The target is a colicin E3-like ribonuclease domain-containing protein from Pseudomonas.

Target sequence: MALLGRTPGGVLAGAKGVLPGNQTVAEFEKSLSRMPPGERVAQIKEAANNFSAAYGFTKDGKLSKLNGRDVYKGQDGNLYALDTQHGRFEVVSSKNGKHIGEVDFNLQKTKPSDKSGGHDLRLK

Starting nanobody, numbered sequentially along the chain: QVQLVESGGGLVQAGGSLTLSCVASGRTYSALTMGWFRQAPGKEREFVAAIGGIDDSTNYADSVKGRFTISRDDAKNTVYLQMNSLKPEETAVYYCAAGLGSPYNRRPRDYDYWGQGTQVTVSS

Modelled complex:
């Protein structure tokens, strides 16, 4: 499969082509706070699908079903669990299911690891 | 586009130390894996070290473990390579690299962005 986001000078330079109306991440996140919950979830899921295509992430159907939320496998080997409230990914180690951080739709790290276990994923 | 600029290279005596820096500019992604490679005259570019963007997990070539340390400062968009106990065979051009993959990827083709390199010369 072509990895469009990996080509130098490529078509997908950040999040603007991923988000509705070519918004920045900041504009997108601000808009979410004004949406009804159903619309918010739909917009976030659509953006996540576009994000996965742009950065070469793959939705993992088994892990998504197991954890009751959309889980993607990134090119770095980590798991990215979609936050349908804030439009972010909780990043989790595929080795032990422990949370290791949070990123926005522009792959900027937004929070460090949460060691409480609240963002961990079940692997089995 | 991510632009990478290395600095800190120079002449050092065997057993000495040197710190390399790599500053990322342009559209930076704090979640990128950052790495260092080196190339001696007449040889292929070889892996030295890498650090993940999310949890700062590290990977080192066996030949440098215990002597080299990779670290990152996301506020400055900078990655560092501290090189201690340098050996003459470590004379090379050192390149900074970045990509979406795992820090355990060791092939140059696994990295999408490259700097111009900085010369390190270790005299015996």
């Amino acid at each position: 499969m072509a990895l469009l986001g990996r080509t130098p000078g490529g078509v997908l330079a950040g999040a603007k082509g991923v988000l509705p109306g070519n918004q920045t991440v900041a504009e997108f996140e601000k808009s979410l706070s004004r949406m009804p919950p159903g619309e918010r979830v739909a917009q976030i899921k659509e953006a996540a699908n576009n994000f996965s295509a742009a950065y070469g992430f793959t939705k993992d159907g088994k892990l998504s079903k197991l954890n009751g939320r959309d889980v993607y496998k990134g090119q770095d080997g980590n798991l990215y669990a979609l936050d349908t409230q804030h439009g972010r990914f909780e990043v989790v180690s595929s080795k032990n299911g422990k949370h290791i951080g949070e990123v926005d739709f522009n792959l900027q790290k937004t929070k460090p690891s949460d060691k409480s276990g609240g963002h961990d994923l079940r692997l089995k | 586009q991510v632009q990478l600029v290395e600095s800190g290279g120079g002449l050092v005596q065997a057993g000495g130390s040197l710190t390399l820096s790599c500053v990322a500019s342009g559209r930076t992604y704090s979640a990128l894996t950052m790495g260092w490679f080196r190339q001696a005259p007449g040889k292929e570019r070889e892996f030295v070290a890498a650090i993940g963007g999310i949890d700062d997990s590290t990977n080192y070539a066996d030949s440098v473990k215990g002597r080299f340390t990779i670290s990152r400062d996301d506020a400055k968009n900078t990655v560092y390579l501290q090189m201690n106990s340098l050996k003459p065979e470590e004379t090379a051009v050192y390149y900074c690299a970045a990509g979406l993959g795992s820090p355990y990827n060791r092939r140059p083709r696994d990295y999408d962005y490259w700097g111009q390199g900085t010369q390190v010369t270790v005299s015996s």

All structures and outcomes here come from computation, and none has been measured experimentally.

## Candidate 1

In the binder, Ser30 hydrogen-bonds to target Gln108 and Lys109, the Gly53 backbone bonds to target Lys109, and Gly101 makes little contact. Is there any binding benefit from Ser30 to Val, Gly53 to Leu and Gly101 to Thr?

Yes, a predicted benefit, and this becomes the working design. The binder shifts and gives up those bonds, while Val30 settles against target Gly14, Tyr55, Asn106 and Leu107. Leu53 and Thr101 hardly engage, so nonpolar packing at position 30 is a plausible source of the gain.

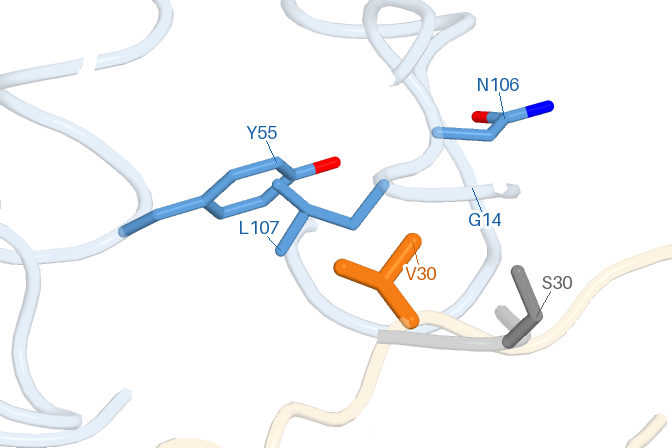
Ser30 to Val by target Gly14, Tyr55, Asn106 and Leu107 (blue), with the old side chain (gray) overlaid on the pose of the new (orange). Dashes in these pictures mark polar contacts in a single prediction; the discussion ignores those that don't recur across predictions.

## Candidate 2

Binder Ala31 grazes target Leu107, Leu32 contacts target Phe57, Gln75, Asp76 and Leu107, and Leu100 meets target Arg6, Leu12 and Tyr55. Would a variant with Ala31 to Asn, Leu32 to Ile and Leu100 to Val be preferred for engaging the target?

No, the working design is predicted to bind better. In a shifted pose, Asn31 finds no stable partner, Ile32 loses target Phe57 and Gln75, and Val100 trades target Arg6 and Leu12 for Leu107. Reduced reach may explain the loss.

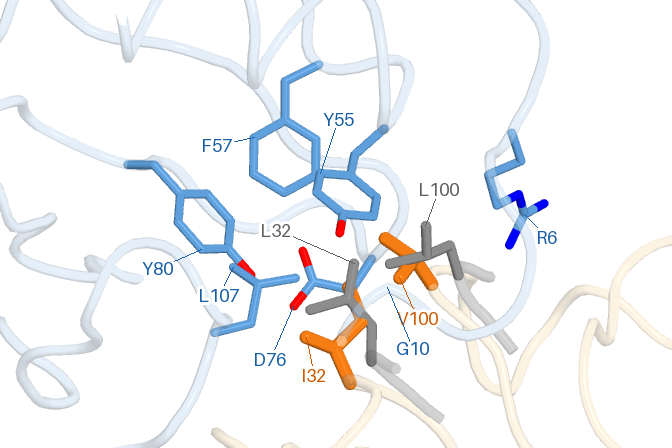
Leu100 to Val and Leu32 to Ile, near target Tyr55, Phe57, Asp76 and Leu107.

## Candidate 3

Binder Tyr29 bonds through its backbone to target Gln108, Val30 sits in the target's Tyr55 patch, and Leu32 reaches target Phe57, Gln75, Asp76 and Leu107. Is it correct that Tyr29 to Val, Val30 to Ile and Leu32 to Thr together outperform the working design?

Correct; predicted binding improves, and all three carry forward. Val29 keeps the backbone bond, Ile30 stays in the patch, and Thr32 touches only target Asp76. Binder Ile54 gains target Tyr80 and Val103, suggesting that smaller residues at 29 and 32 let the neighboring loop seat better.

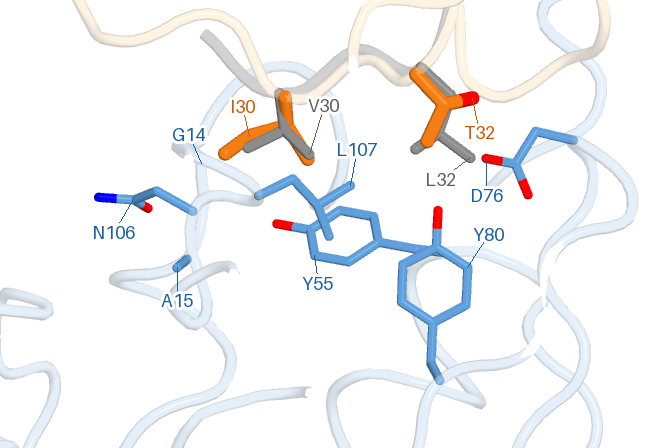
Val30 to Ile and Leu32 to Thr, near target Gly14, Tyr55, Asp76 and Asn106.

## Candidate 4

Binder Ile54 rests on target Tyr80, Val91 and Val103, Leu100 on target Tyr55, and Tyr113 on target Leu12. Does binding gain from Ile54 to Thr, Leu100 to Tyr and Tyr113 to Met?

No, the set is a large predicted liability, and no reliable binding arrangement emerges. Threonine probably covers the nonpolar strand surface poorly, while tyrosine may crowd position 100.

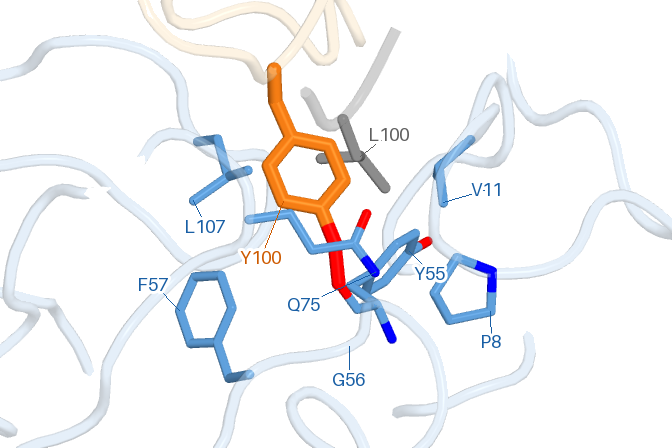
Leu100 to Tyr, near target Tyr55, Phe57 and Gln75.

## Candidate 5

Binder Arg27 touches target Ala13, Ile30 touches target Gly14, Tyr55 and Asn106, and Leu100 shares that tyrosine. Would Arg27 to Trp, Ile30 to Tyr and Leu100 to Asn be preferred over the working design?

No, the working design is expected to bind far better. Trp27 keeps its contact and Asn100 bonds to the target's Tyr55 backbone, but the pose moves, Tyr30 loses target Asn106, and Val29 loses its backbone bond. An oversized ring at 30 may displace the loop.

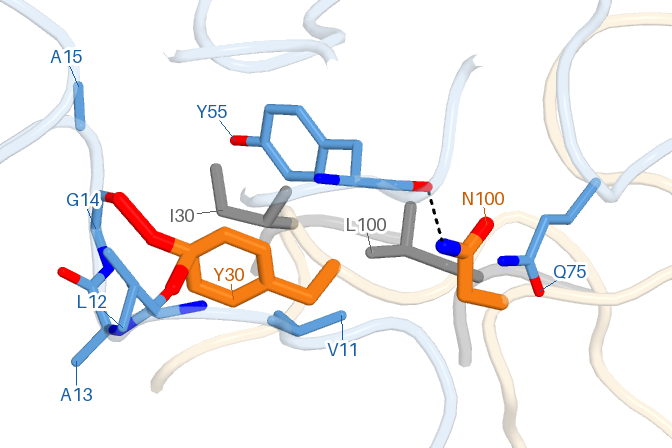
Ile30 to Tyr and Leu100 to Asn, near target Gly14, Tyr55 and Gln75.

## Candidate 6

Binder Arg27, Thr32 and Leu100 lie against target Ala13, Asp76 and Tyr55, respectively. Is it correct that a variant with Arg27 to Tyr, Thr32 to Lys and Leu100 to Asp outperforms the working design?

Incorrect; it is predicted to underperform badly, with no dependable placement. Burying a charged aspartate where leucine meets an aromatic ring is one likely cost.

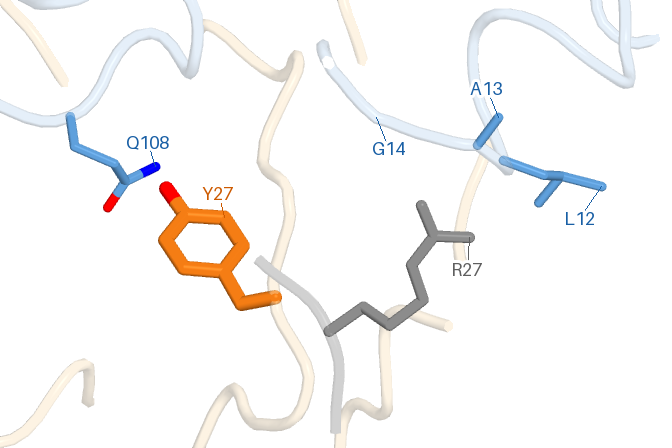
Arg27 to Tyr, overlaid on the earlier pose near target Leu12, Ala13 and Gly14.

## Candidate 7

The binder's Val29 backbone bonds to target Gln108, Leu100 contacts target Tyr55, and Asp112 brushes target Arg6. Is there any benefit from Val29 to Asn, Leu100 to Trp and Asp112 to Leu?

None. Predicted binding falls sharply, and the complex is too uncertain to assign contacts. Tryptophan may be too bulky at 100, though the three effects cannot be separated.

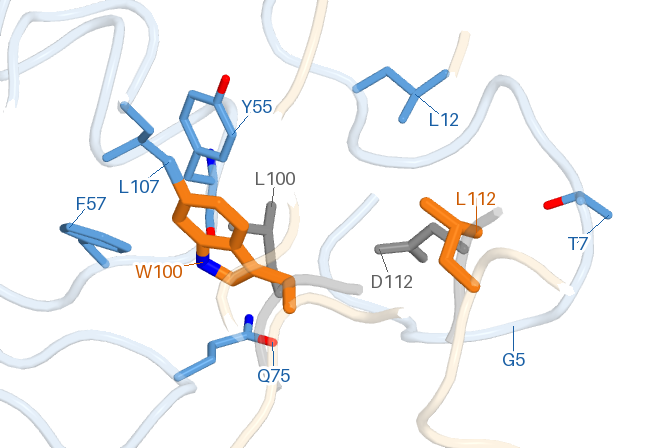
Leu100 to Trp and Asp112 to Leu, near target Leu12, Tyr55 and Phe57.

## Candidate 8

Binder Val29 bonds to target Gln108, Ile30 occupies the target's Tyr55 patch, and Ile54 covers target Tyr80, Val91 and Val103. Would Val29 to Met, Ile30 to Leu and Ile54 to Asn make a preferable binder?

No, the prediction strongly favors the working design, and the candidate finds no convincing fit. Polar asparagine probably suits the hydrophobic strands poorly, and leucine's different branching may matter at 30.

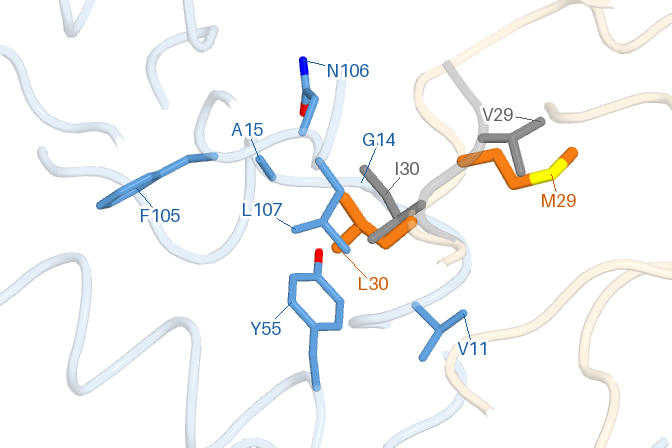
Ile30 to Leu and Val29 to Met, overlaid on the earlier pose near target Gly14, Tyr55 and Asn106.

## Candidate 9

Binder Ile30 contacts target Gly14, Tyr55 and Asn106, while Thr32 rests on target Asp76 and Thr101 skims it. Is it fair to say that Ile30 to Ser, Thr32 to Leu and Thr101 to Gly improve on the working design?

No; these reversions perform far worse in the prediction. The binder shifts, leaving Ser30 only grazing target Lys109, Leu32 without a steady partner and Gly101 still peripheral. Losing a nonpolar anchor at 30 may unseat the loop.

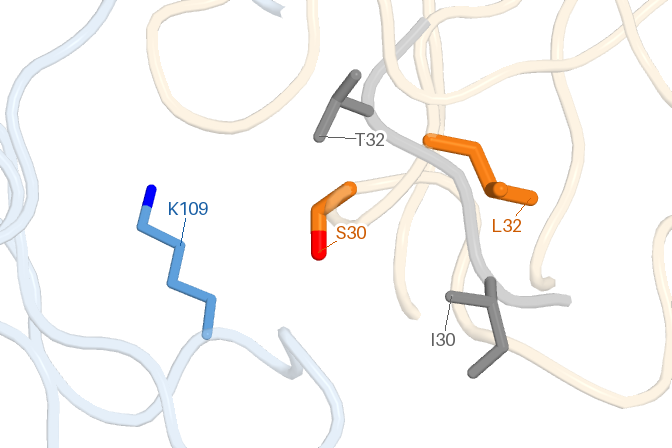
Ile30 to Ser and Thr32 to Leu near target Lys109, with the old binder overlaid on the new pose.

## Candidate 10

Binder Ser102 touches target Asp76, Arg109 has no consistent partner, and Asp112 just reaches target Arg6. Does binding benefit from Ser102 to Leu, Arg109 to Leu and Asp112 to Trp?

No, they are a major computed liability, leaving the binding mode unresolved. Leucine may suit the acidic neighbor less than serine does, but these sparse contacts explain little.

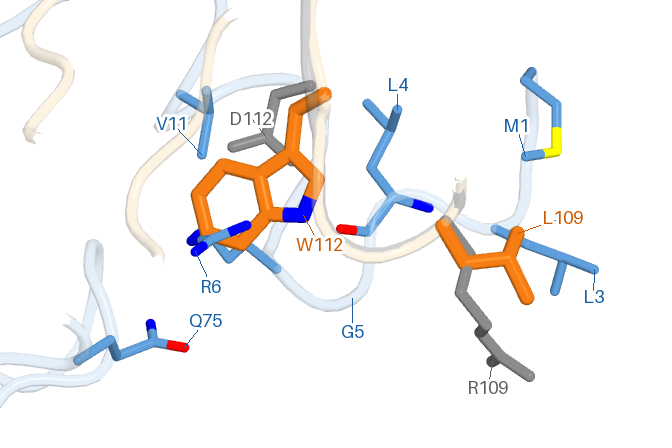
Asp112 to Trp and Arg109 to Leu, overlaid on the earlier pose near target Leu4, Arg6 and Val11.

## Candidate 11

Binder Ile30 meets target Gly14, Tyr55 and Asn106, Asp112 brushes target Arg6, and Tyr113 lies on target Leu12. Would Ile30 to Val, Asp112 to Leu and Tyr113 to Leu be preferred for engaging the target?

Yes, this candidate is predicted to bind better and becomes the working design. Val30 keeps isoleucine's partners, adds target Leu107 and forms a backbone-to-backbone hydrogen bond with target Leu12. Both new leucines also press against Leu12, so enclosing that hydrophobic loop residue probably helps.

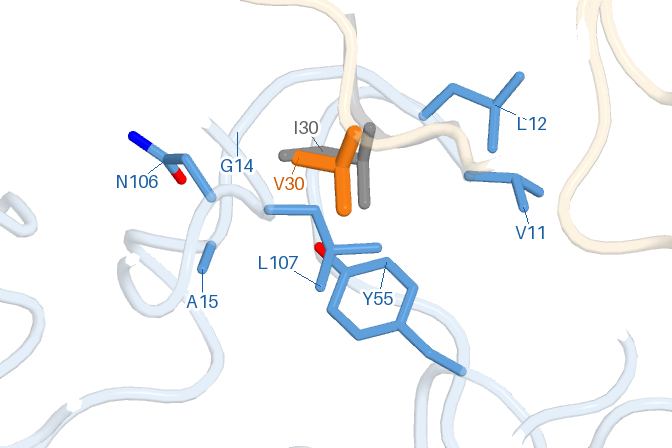
Ile30 to Val, near target Leu12, Gly14, Tyr55, Asn106 and Leu107.

## Candidate 12

Binder Thr32 contacts target Asp76, Asp55 bonds to target Asn78 and touches Ile100 there, and Thr101 is peripheral. Is it correct that Thr32 to Met, Asp55 to Trp and Thr101 to Tyr outperform the working design?

Incorrect; modelled binding is much poorer, with no trustworthy pose. All three side chains grow, which may crowd the interface, and the bond to target Asn78 is probably lost.

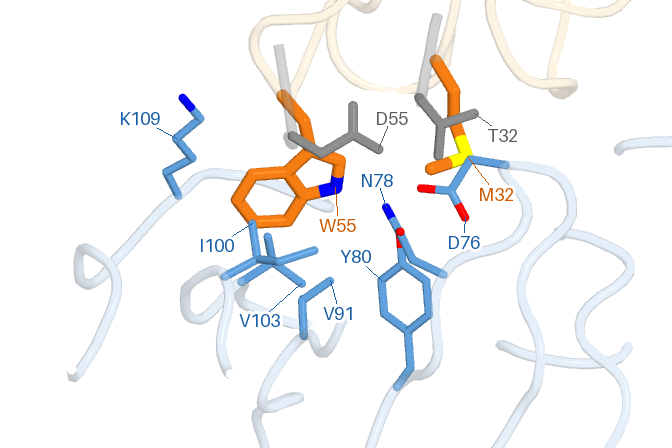
Asp55 to Trp and Thr32 to Met, near target Asp76, Asn78 and Ile100.

## Candidate 13

Binder Gly99 grazes target Leu12, Leu100 bridges target Leu12 and Tyr55, and Thr101 skims target Gln75 and Asp76. Is anything gained from Gly99 to Arg, Leu100 to Met and Thr101 to Pro?

Nothing. The predicted loss is large, and no clear complex forms. Removing a flexible glycine and adding a rigid proline may distort the loop that presents position 100.

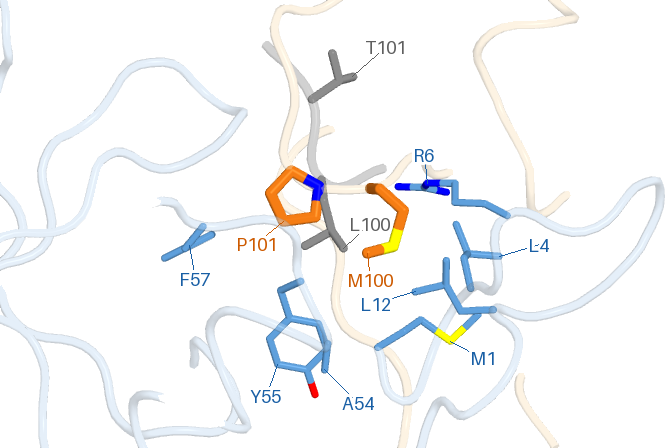
Leu100 to Met and Thr101 to Pro, near target Leu12, Tyr55 and Phe57.

## Candidate 14

Binder Val29, Val30 and Leu112 all engage target Leu12, with Val30 also filling the target's Tyr55 patch. Would Val29 to Tyr, Val30 to Ser and Leu112 to Asp be preferred over the working design?

No, the working design is predicted to bind much better. Ser30 hydrogen-bonds to target Tyr55 and Asn106, and Tyr29 and Asp112 touch target Val11, but all three let go of Leu12. The new polar bonds apparently cannot replace that grip.

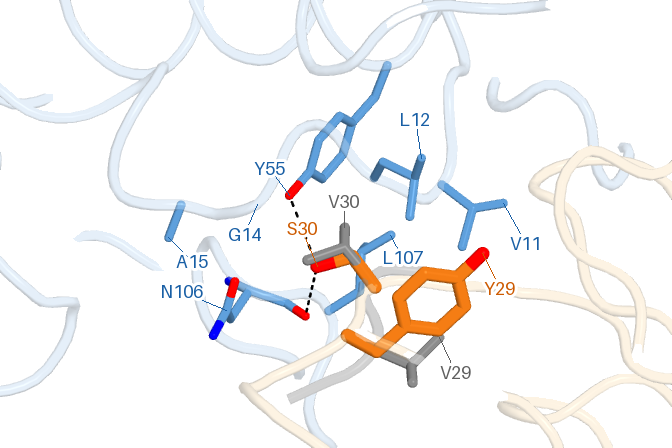
Val30 to Ser and Val29 to Tyr, near target Val11, Leu12, Tyr55 and Asn106.

## Candidate 15

Binder Leu53 and Thr101 make only glancing contacts, near target Lys109 and Asp76 respectively, while Leu113 rests on target Leu12. Is it correct that Leu53 to Glu, Thr101 to Val and Leu113 to Gly give a stronger binder?

Incorrect; it is expected to be far weaker. The pose shifts, Glu53 forms no salt bridge with target Lys109, and Val101 stays marginal. Gly113 has no side chain to cover target Leu12, a likely contributor.

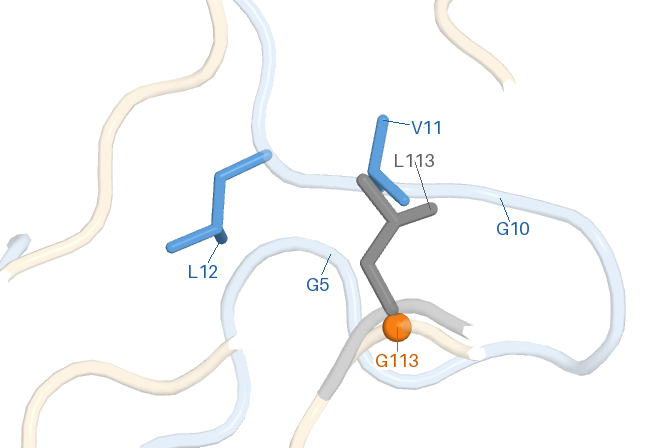
Leu113 to Gly, near target Gly5, Gly10, Val11 and Leu12.

## Candidate 16

Binder Val29 meets target Leu12 and Gln108, Ile54 covers target Tyr80, Val91 and Val103, and Leu100 spans target Leu12 and Tyr55. Is there any benefit from Val29 to Ile, Ile54 to Phe and Leu100 to Trp?

None. They carry a heavy predicted penalty, and the binder cannot be placed reliably. All three remain hydrophobic, which suggests that size and shape matter too.

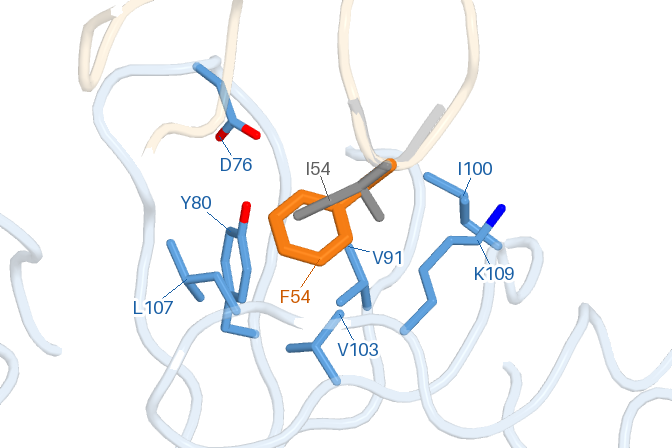
Ile54 to Phe, overlaid on the earlier pose near target Tyr80, Val91 and Val103.

## Candidate 17

Binder Leu53, Ala98 and Thr101 scarcely reach target Lys109, Leu12 and Asp76, respectively. Would Leu53 to Tyr, Ala98 to Leu and Thr101 to Leu be preferred?

No, the working design has far better computed binding, and the candidate's orientation is uncertain. The old contacts do not explain this, although added bulk could disturb the binder's own loops.

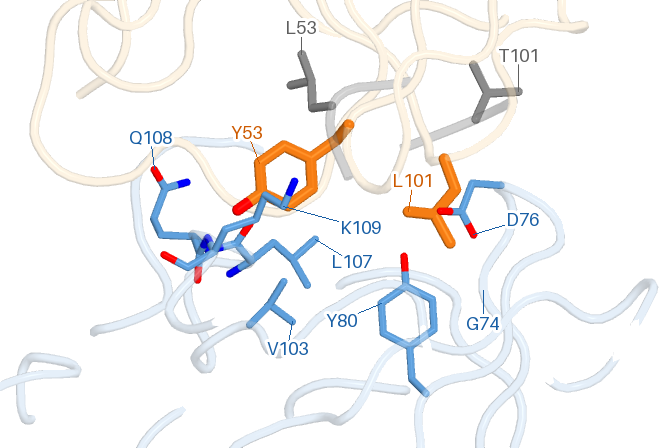
Thr101 to Leu and Leu53 to Tyr, overlaid on the earlier pose near target Asp76, Tyr80 and Lys109.

## Candidate 18

Binder Val29 and Leu113 lie against target Leu12, which Ala98 only brushes. Is it correct that Val29 to Asp, Ala98 to Val and Leu113 to Met outperform the working design?

Incorrect; the candidate is predicted to fall far short, without a well-defined pose. A charge beside target Leu12 plausibly disrupts the nonpolar cluster.

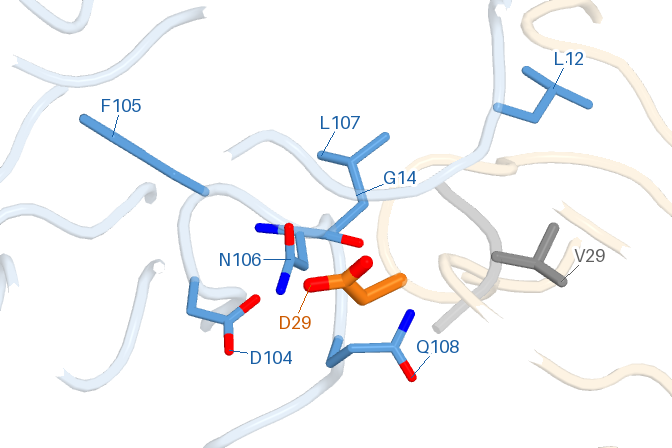
Val29 to Asp, overlaid on the earlier pose near target Leu12, Asn106 and Gln108.

## What this target wants

Candidate 11 is the best design overall, with far better predicted binding than the start and a confidently modelled interface. It carries Tyr29 to Val, Ser30 to Val, Leu32 to Thr, Gly53 to Leu, Gly101 to Thr, Asp112 to Leu and Tyr113 to Leu.

Final sequence: QVQLVESGGGLVQAGGSLTLSCVASGRTVVATTMGWFRQAPGKEREFVAAIGLIDDSTNYADSVKGRFTISRDDAKNTVYLQMNSLKPEETAVYYCAAGLTSPYNRRPRDYLLWGQGTQVTVSS

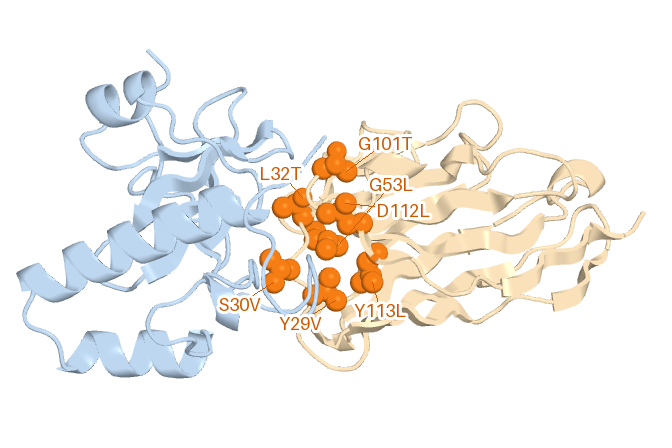
The final complex, with the target pale blue, the binder pale orange and side chains that differ from the start as orange spheres.

Because substitutions always come in groups, preferences at single positions are inferences. The predictions favor aliphatic side chains around target Leu12, supplied by binder Val29, Leu100, Leu112 and Leu113. They favor valine or isoleucine at binder position 30, against target Gly14, Tyr55 and Asn106, and isoleucine at 54, on the target's strand residues Tyr80, Val91 and Val103. Small polar residues suit the polar contacts: binder Thr32 and Ser102 meet target Asp76, and binder Asp55 bonds to target Asn78. Backbone bonds from binder positions 29 and 30 to target Gln108 and Leu12 complete the fit.

The predictions argue against serine or tyrosine at 30, polar or aromatic replacements at 54 and 100, a charge at 29 and glycine at 113. Every candidate that replaces binder Leu100 fares worse, so the favored design keeps that leucine and builds around it with snug, moderately sized nonpolar side chains.